# Mutating an antibody Fv against an RNA recognition motif domain from *Niveibacterium*

Target, RNA recognition motif domain-containing protein: MSLWIANINPEATDDDIRELVRKYCGIEVPEIRREPGDGTRPAAQLIFPDVNNTVLQEFQKRLHGMFWKERTISVQIM

Starting antibody Fv, heavy chain (HC) and light chain (LC), each numbered sequentially: VH: DVQLVESGGGLVQPGGSRKLSCAASGFTFSEYDMHWVRQAPEKGLEWVAYILDPKGLKYYADTVKGRFTISRDNPKNTLFLQMTSLRSEDTAMYYCARGDYDEKNGANPMDVWGAGTTVTVSS VL: DIQLTQSPASLAVSLGQRVTISCRASESPIYNGLSYIQWYQQKPGQPPKLLIYATSKLYSGVPARFSGSGSGTDFSLNIHPVEEDDIAMYFCQQIGLFHVTFGGGTKLEIK

In silico complex, binder last:
Amino acid sequence: MSLWIANINPEATDDDIRELVRKYCGIEVPEIRREPGDGTRPAAQLIFPDVNNTVLQEFQKRLHGMFWKERTISVQIM
Amino acid sequence: DVQLVESGGGLVQPGGSRKLSCAASGFTFSEYDMHWVRQAPEKGLEWVAYILDPKGLKYYADTVKGRFTISRDNPKNTLFLQMTSLRSEDTAMYYCARGDYDEKNGANPMDVWGAGTTVTVSS
Amino acid sequence: DIQLTQSPASLAVSLGQRVTISCRASESPIYNGLSYIQWYQQKPGQPPKLLIYATSKLYSGVPARFSGSGSGTDFSLNIHPVEEDDIAMYFCQQIGLFHVTFGGGTKLEIK
């Protein structure tokens, strides 16, 4: 199971993403896969191999639509 | 001075309603998660509810779901607990507490507590 | 829901002795649930006060004779040397995704 986070600030690092998830979801992200696209609206896949769907839905609920690093991020379960 | 002051307790008949308030001062209230925790006479602590900023998400103990509503008025620095359908087992001291996120360790302890307000549900 | 079981439920010790209070979680954390254990002290007639957060971090103003440790499902609070001011109830706590859980408490007395 994974989360897809879109519209990430291009300057956001993996550590920035880990801190976001730690603060609002209370978990360390096991694996981050970056998707640069054309560079204007980077995205990332956050992979949670041991997280069930109910927990992943709560992570989405906490993060989706948040204004973070000057952008409104969107979060989808994949 | 960071301070939390609860009010609104008192004697209530079973099935009744009561709204508790918690006045916050000395910090930027809107930036903190807030909790209600209760303690029955000579018993342990029981978490009741919390409200998470910035999205205002609300979570409740199973024992109070559907009967209690946590809310906050950030401009007035006030946390609320609306209680309905009160039962004798809801008799307790009710504390409000501030959740203080520790970015270094990812913990969110309850670092500041009020003195509490007592709700007594007489049967 | 994660349950926290404290032991012992009560104890009486002499001044200067070492006390260890145990807190056991019903589940081991796997990216969700038990991230860290907090410890609170509650003296008679007072609200709880934070002692230890994130399992082992001493809260500001708390004496160094308090310490916390643990991992997985097993955590402990240590007090050494015990002083008269330590007469209180002690509670462990964890904050999960949907619920917050306190241990049942441990009453410390000085004999």

Structures and binding changes alike were computed: each variant was judged by how a structure prediction model rated its interface, and nothing was measured.

## LC Ser35Glu and LC Phe98Arg

The first round changed two light-chain residues. Ser35, in CDR-L1, had no steady contact with the target. Phe98, in CDR-L3, packed against target Glu58.

Consider LC Ser35Glu with LC Phe98Arg, a pair predicted to worsen binding. The starting design was kept. The model could not place the variant reliably, so its contacts are unknown. Arg98 could in principle pair with the acidic Glu58, but the swap also gave up an aromatic ring, which may have cost more.

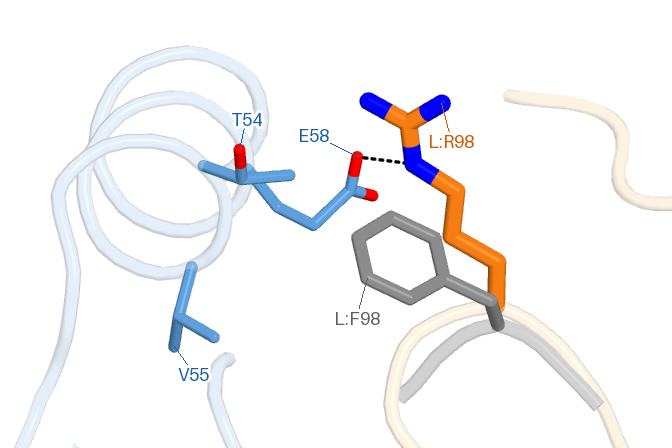
LC Phe98Arg, with the old side chain in gray, the new one in orange and target residues Thr54, Val55 and Glu58 in blue. Each close-up shows one of several predicted models, with close polar atoms joined by dashes; the description keeps to bonds found in a majority of the models.

## HC Lys55Glu and HC Tyr101Glu

Lys55, in CDR-H2, hydrogen-bonded through its side chain to the backbone of target Lys61 and His64 and packed on Arg62. Tyr101, in CDR-H3, hydrogen-bonded to target Glu19 and lay against Arg22 and Lys23.

Judged against the best design so far, HC Lys55Glu plus HC Tyr101Glu was predicted to confer diminished binding to the target, and neither mutation was kept. No trustworthy placement emerged. Charge offers a likely reason for part of the loss: Glu101 would put a negative group near the negative Glu19.

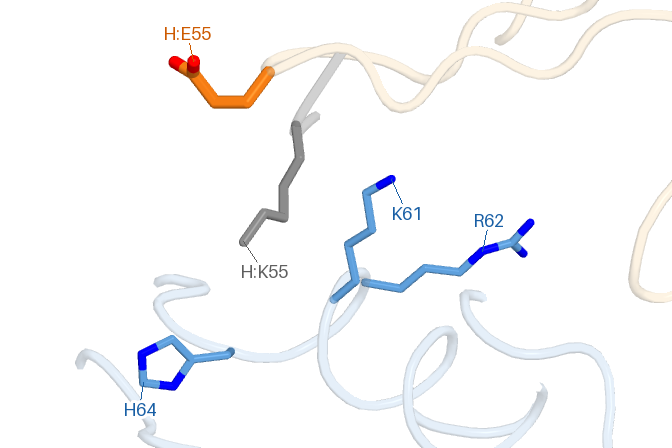
HC Lys55Glu, laid onto the earlier design's pose, with target residues Lys61, Arg62 and His64.

## HC Tyr59Lys and LC Tyr31Val

HC Tyr59, in CDR-H2, hydrogen-bonded to target Glu58 and Arg62 and also packed on Glu58. LC Tyr31, in CDR-L1, packed on target Ile27.

HC Tyr59Lys with LC Tyr31Val was predicted to leave the hold of the binder on the target looser than in the best design so far, which therefore stood. The new contacts could not be resolved. Both mutations removed an aromatic ring from the interface, and Lys59 would also bring positive charge near Arg62; either could have contributed.

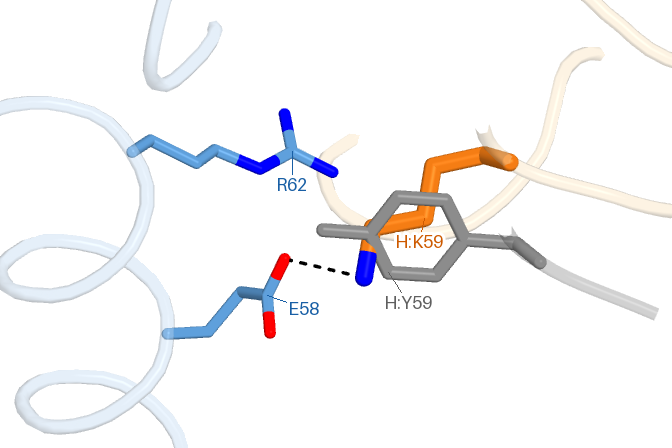
HC Tyr59Lys, with target residues Glu58 and Arg62.

## HC Lys55Trp and LC Phe98Leu

This round returned to HC Lys55, with its hydrogen bonds to the backbone of target Lys61 and His64, and to LC Phe98, packed on target Glu58.

Should the binder carry HC Lys55Trp and LC Phe98Leu, its affinity for the target is predicted to fall. The mutations were dropped. Again the variant had no dependable pose. Trp55 is large but lacks the charged amine of lysine, so the old polar contacts were probably hard to replace.

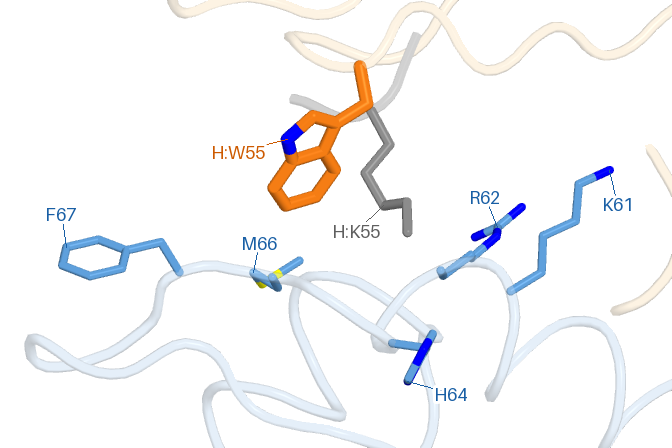
HC Lys55Trp, laid onto the earlier design's pose, with target residues Lys61, Arg62, His64, Met66 and Phe67.

## HC Tyr59Leu and HC Tyr101His

Both heavy-chain tyrosines were replaced together: Tyr59, bound to target Glu58 and Arg62, and Tyr101, which touched target Glu19, Arg22 and Lys23.

In shorthand, HC Tyr59Leu with HC Tyr101His was probably a worse binder, as modelled, and the best design so far did not change. The contacts after mutation were not resolved. Leu59 cannot hydrogen-bond through its side chain, a plausible source of loss, though the share due to His101 is unknown.

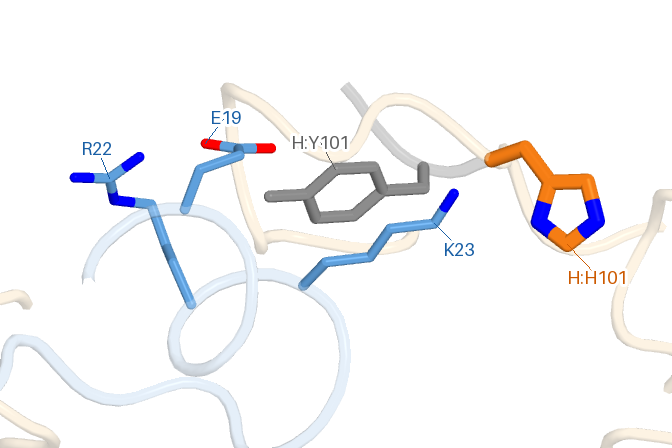
HC Tyr101His, laid onto the earlier design's pose, with target residues Glu19, Arg22 and Lys23.

## HC Leu57Arg and LC Tyr31Met

HC Leu57, in CDR-H2, packed on target Lys61 and Arg62. LC Tyr31 packed on target Ile27.

HC Leu57Arg together with LC Tyr31Met appeared, by prediction, to impair binding to the target, so both were discarded. The model gave no reliable view of the new interface. Arg57 would sit near two positively charged target residues, and that repulsion may have hurt.

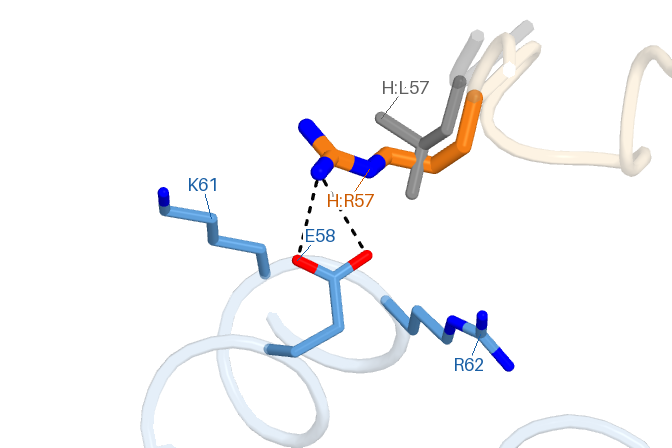
HC Leu57Arg, with target residues Glu58, Lys61 and Arg62.

## HC Asp53Glu and HC Gly106Phe

HC Asp53, in CDR-H2, only grazed target Tyr24. HC Gly106, in CDR-H3, made similarly slight contact with target Arg22.

Consider HC Asp53Glu with HC Gly106Phe, a pair predicted to improve binding. Both were carried forward in a new best design. Glu53 still only brushed Tyr24, while Phe106 now packed on Arg22. The added aromatic surface at 106 is the likelier contributor, although the two mutations were never separated.

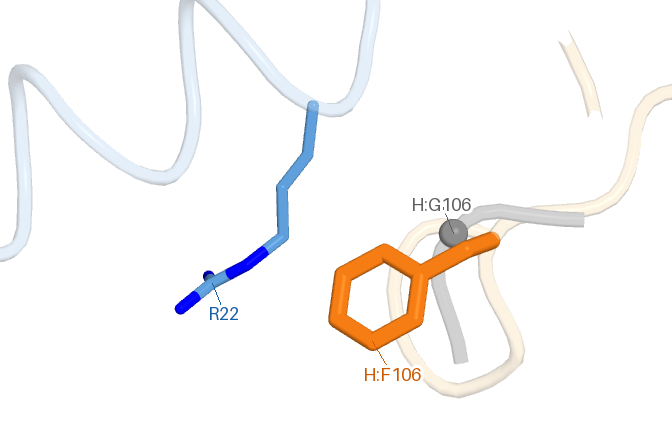
HC Gly106Phe, with target residue Arg22.

## HC Leu52Met and HC Tyr101Ser

HC Leu52, in CDR-H2, packed on target Arg62. In the updated design, HC Tyr101 packed on target Lys23.

Judged against the best design so far, HC Leu52Met plus HC Tyr101Ser was predicted to confer improved binding to the target, and both mutations were carried forward. Met52 kept the packing on Arg62, and Ser101 formed a backbone hydrogen bond to Lys23. Nearby, HC Lys104 gained a salt bridge with target Glu19, while Phe106 lost its packing on Arg22. That new pairing of opposite charges may explain some of the gain, but the contacts do not divide credit between the mutations.

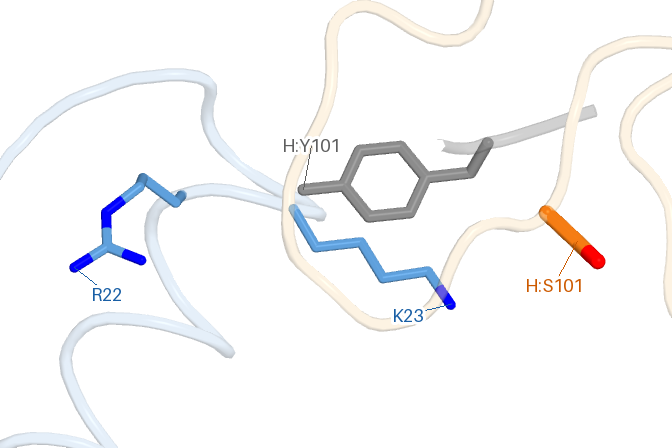
HC Tyr101Ser, with target residues Arg22 and Lys23.

## HC Leu57Arg and HC Asn105Asp

HC Leu57Arg was tried again in the new background, where Leu57 still packed on target Lys61 and Arg62. Its partner changed HC Asn105, in CDR-H3, which packed on target Arg22.

This pair was predicted to leave the binder's hold on the target looser than in the best design so far, and it was set aside. This time the pose was clear. Arg57 formed a salt bridge with Glu58 but also lay close to the like charges of Lys61 and Arg62, and Asp105 scarcely met Arg22. Repulsion at 57 probably offset the new salt bridge.

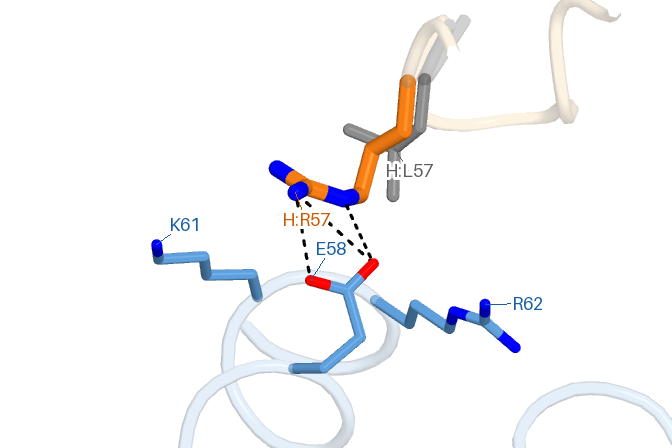
HC Leu57Arg, with target residues Glu58, Lys61 and Arg62.

## HC Tyr59His and HC Asn105Trp

HC Tyr59 still hydrogen-bonded to target Glu58 and Arg62, and HC Asn105 packed on target Arg22.

Should the binder carry HC Tyr59His and HC Asn105Trp, its affinity for the target is predicted to fall. Neither was retained. His59 kept its contacts with Glu58 but not the hydrogen bond to Arg62. Trp105 still packed on Arg22, yet Ser101 and Lys104 lost their bonds to Lys23 and Glu19. A bulky Trp105 may have disturbed the loop.

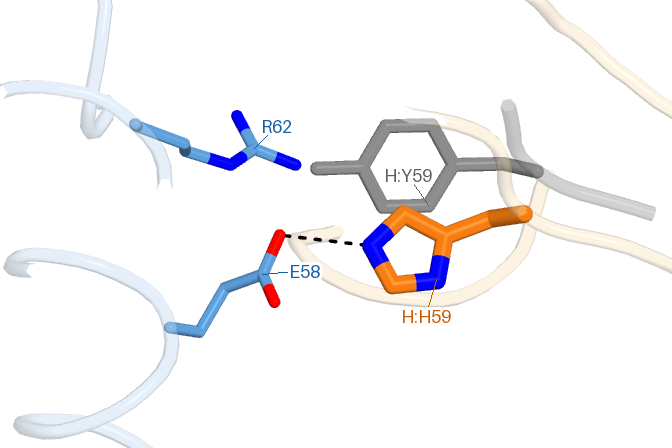
HC Tyr59His, with target residues Glu58 and Arg62.

## HC Tyr59Leu and LC Ile30Val

HC Tyr59 had the same contacts with target Glu58 and Arg62. LC Ile30, in CDR-L1, had no steady target contact.

In brief, HC Tyr59Leu with LC Ile30Val was probably a worse binder, as computed, and the best design so far remained in place. Leu59 merely skimmed Arg62, and Val30 still made no steady contact. Losing the tyrosine's polar and aromatic contacts is the likelier cause.

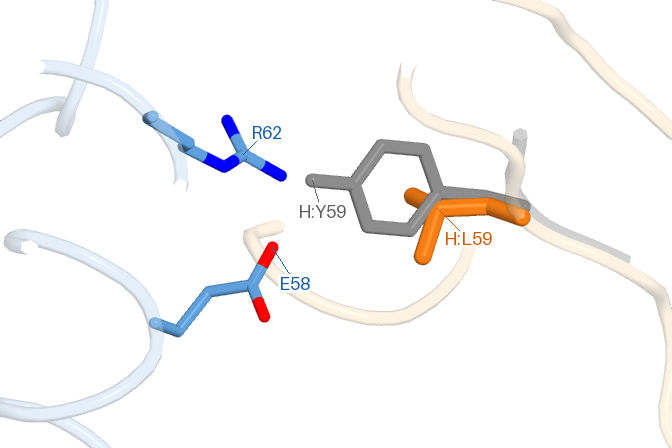
HC Tyr59Leu, with target residues Glu58 and Arg62.

## HC Tyr59Glu and HC Asn105Leu

Here HC Tyr59, against target Glu58 and Arg62, was changed along with HC Asn105, against target Arg22.

HC Tyr59Glu with HC Asn105Leu appeared, by prediction, to impair binding to the target severely, and the pair was rejected. Glu59 gained a salt bridge with Arg62 but faced the like charge of Glu58. Leu105 lost steady contact altogether. Repulsion from Glu58 probably contributed, alongside the loss at 105.

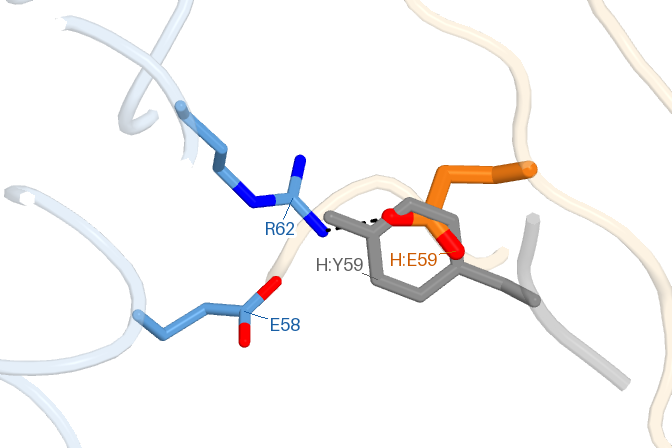
HC Tyr59Glu, with target residues Glu58 and Arg62.

## HC Tyr59Asp and HC Asn105Trp

HC Asn105Trp returned, now beside an aspartate at HC 59. The residues replaced made the contacts already described, with target Glu58 and Arg62 and with target Arg22.

Consider HC Tyr59Asp with HC Asn105Trp, a pair predicted to worsen binding by a large margin. The best design so far was retained. Asp59 formed a salt bridge with Arg62 but lost Glu58, and Trp105 packed on Arg22 and Lys23. With the same Trp105, His59 had fared less badly, so the acidic side chain probably deepened the loss.

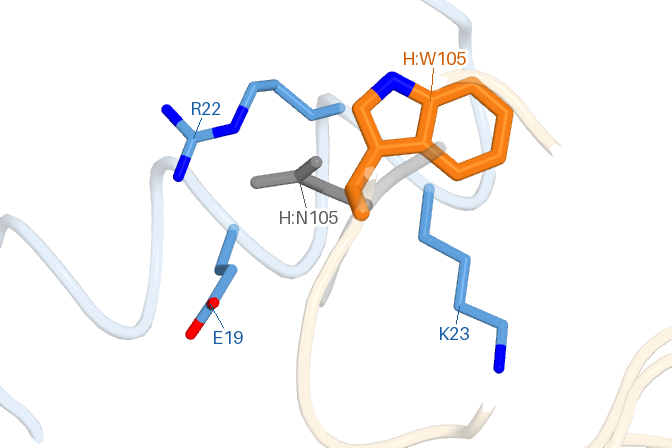
HC Asn105Trp, with target residues Glu19, Arg22 and Lys23.

## HC Asn105Thr and LC Ser35Gly

HC Asn105 packed on target Arg22, while LC Ser35 had no steady target contact.

Judged against the best design so far, HC Asn105Thr plus LC Ser35Gly was predicted to confer essentially no change in binding to the target, and neither was adopted. Thr105 made only light contact with Arg22 and Lys23, and Gly35 made none that was steady. LC Leu34 gained packing on Gly26, which may have balanced the weaker contact at 105.

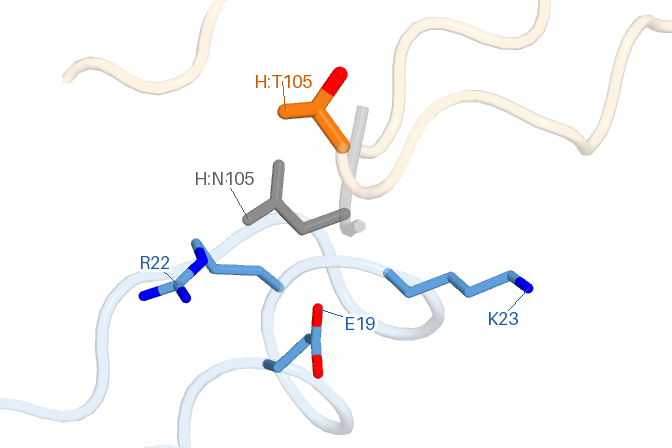
HC Asn105Thr, with target residues Glu19, Arg22 and Lys23.

## LC Gly33Tyr and LC Leu97Ile

LC Gly33, in CDR-L1, lightly touched target Gly26. LC Leu97, in CDR-L3, packed on target Val55, Glu58, Phe59 and Arg62, with a backbone hydrogen bond to Arg62.

LC Gly33Tyr with LC Leu97Ile was predicted to leave the binder's hold on the target tighter than in the best design so far, and both were carried forward. Tyr33 packed on Gly26. Ile97 kept Glu58, Phe59 and the backbone hydrogen bond, but not its packing on Val55 or Arg62. LC Asn32 also gained a backbone-to-backbone hydrogen bond with Glu28. The larger aromatic surface at 33 may have helped, though the pair was not split.

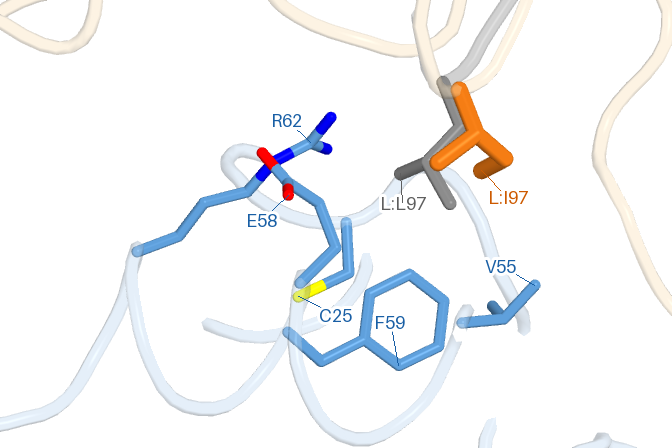
LC Leu97Ile, with target residues Cys25, Val55, Glu58, Phe59 and Arg62.

## The overall best design

The last variant was the overall best, predicted to bind far better than the starting design, with moderate confidence in its interface. It carries HC Leu52Met, Asp53Glu, Tyr101Ser and Gly106Phe, and LC Gly33Tyr and Leu97Ile.

Final design, HC and LC: VH: DVQLVESGGGLVQPGGSRKLSCAASGFTFSEYDMHWVRQAPEKGLEWVAYIMEPKGLKYYADTVKGRFTISRDNPKNTLFLQMTSLRSEDTAMYYCARGDSDEKNFANPMDVWGAGTTVTVSS VL: DIQLTQSPASLAVSLGQRVTISCRASESPIYNYLSYIQWYQQKPGQPPKLLIYATSKLYSGVPARFSGSGSGTDFSLNIHPVEEDDIAMYFCQQIGIFHVTFGGGTKLEIK

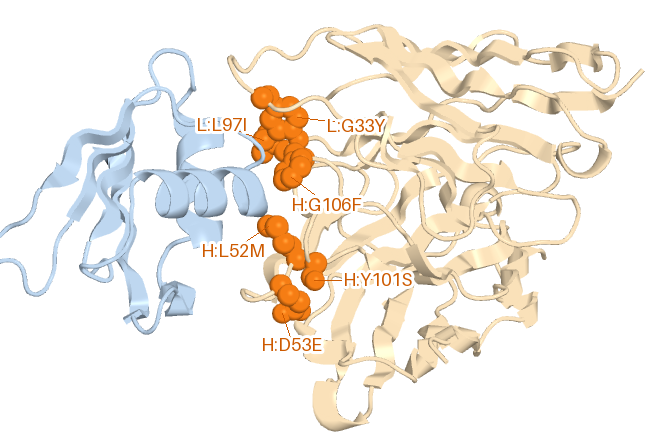
The whole final complex, with the target in pale blue, the binder in pale orange and side chains that differ from the start as orange spheres.

## What this target wants from a binder

The predictions favor a CDR-H2 that meets the target's mixed-charge patch of Glu58, Lys61 and Arg62 with matched side chains. Position 59 wants tyrosine, which serves both Glu58 and Arg62; lysine, leucine, histidine, glutamate and aspartate all came with predicted losses, the acids with the largest. Position 57 wants a neutral, greasy residue such as leucine, since arginine fared worse in both its pairings. Position 55 wants lysine, and position 52 accepts methionine against Arg62.

In CDR-H3, phenylalanine at 106 and serine at 101 belong to the favored design, but each arrived with a partner. Glutamate and histidine at 101 sat in losing pairs. At 105, asparagine or threonine looks safer than aspartate, leucine or tryptophan, though those three were always paired with an unfavorable change at 57 or 59.

On the light chain, the predictions favor an aromatic residue at 98 and tyrosine at 33, with isoleucine tolerated at 97. Tyrosine at 31 is the cautious choice, because valine and methionine were tested only in losing pairs. Above all, avoid placing positive charge beside Lys61 and Arg62, or trading Tyr59 for a single salt bridge.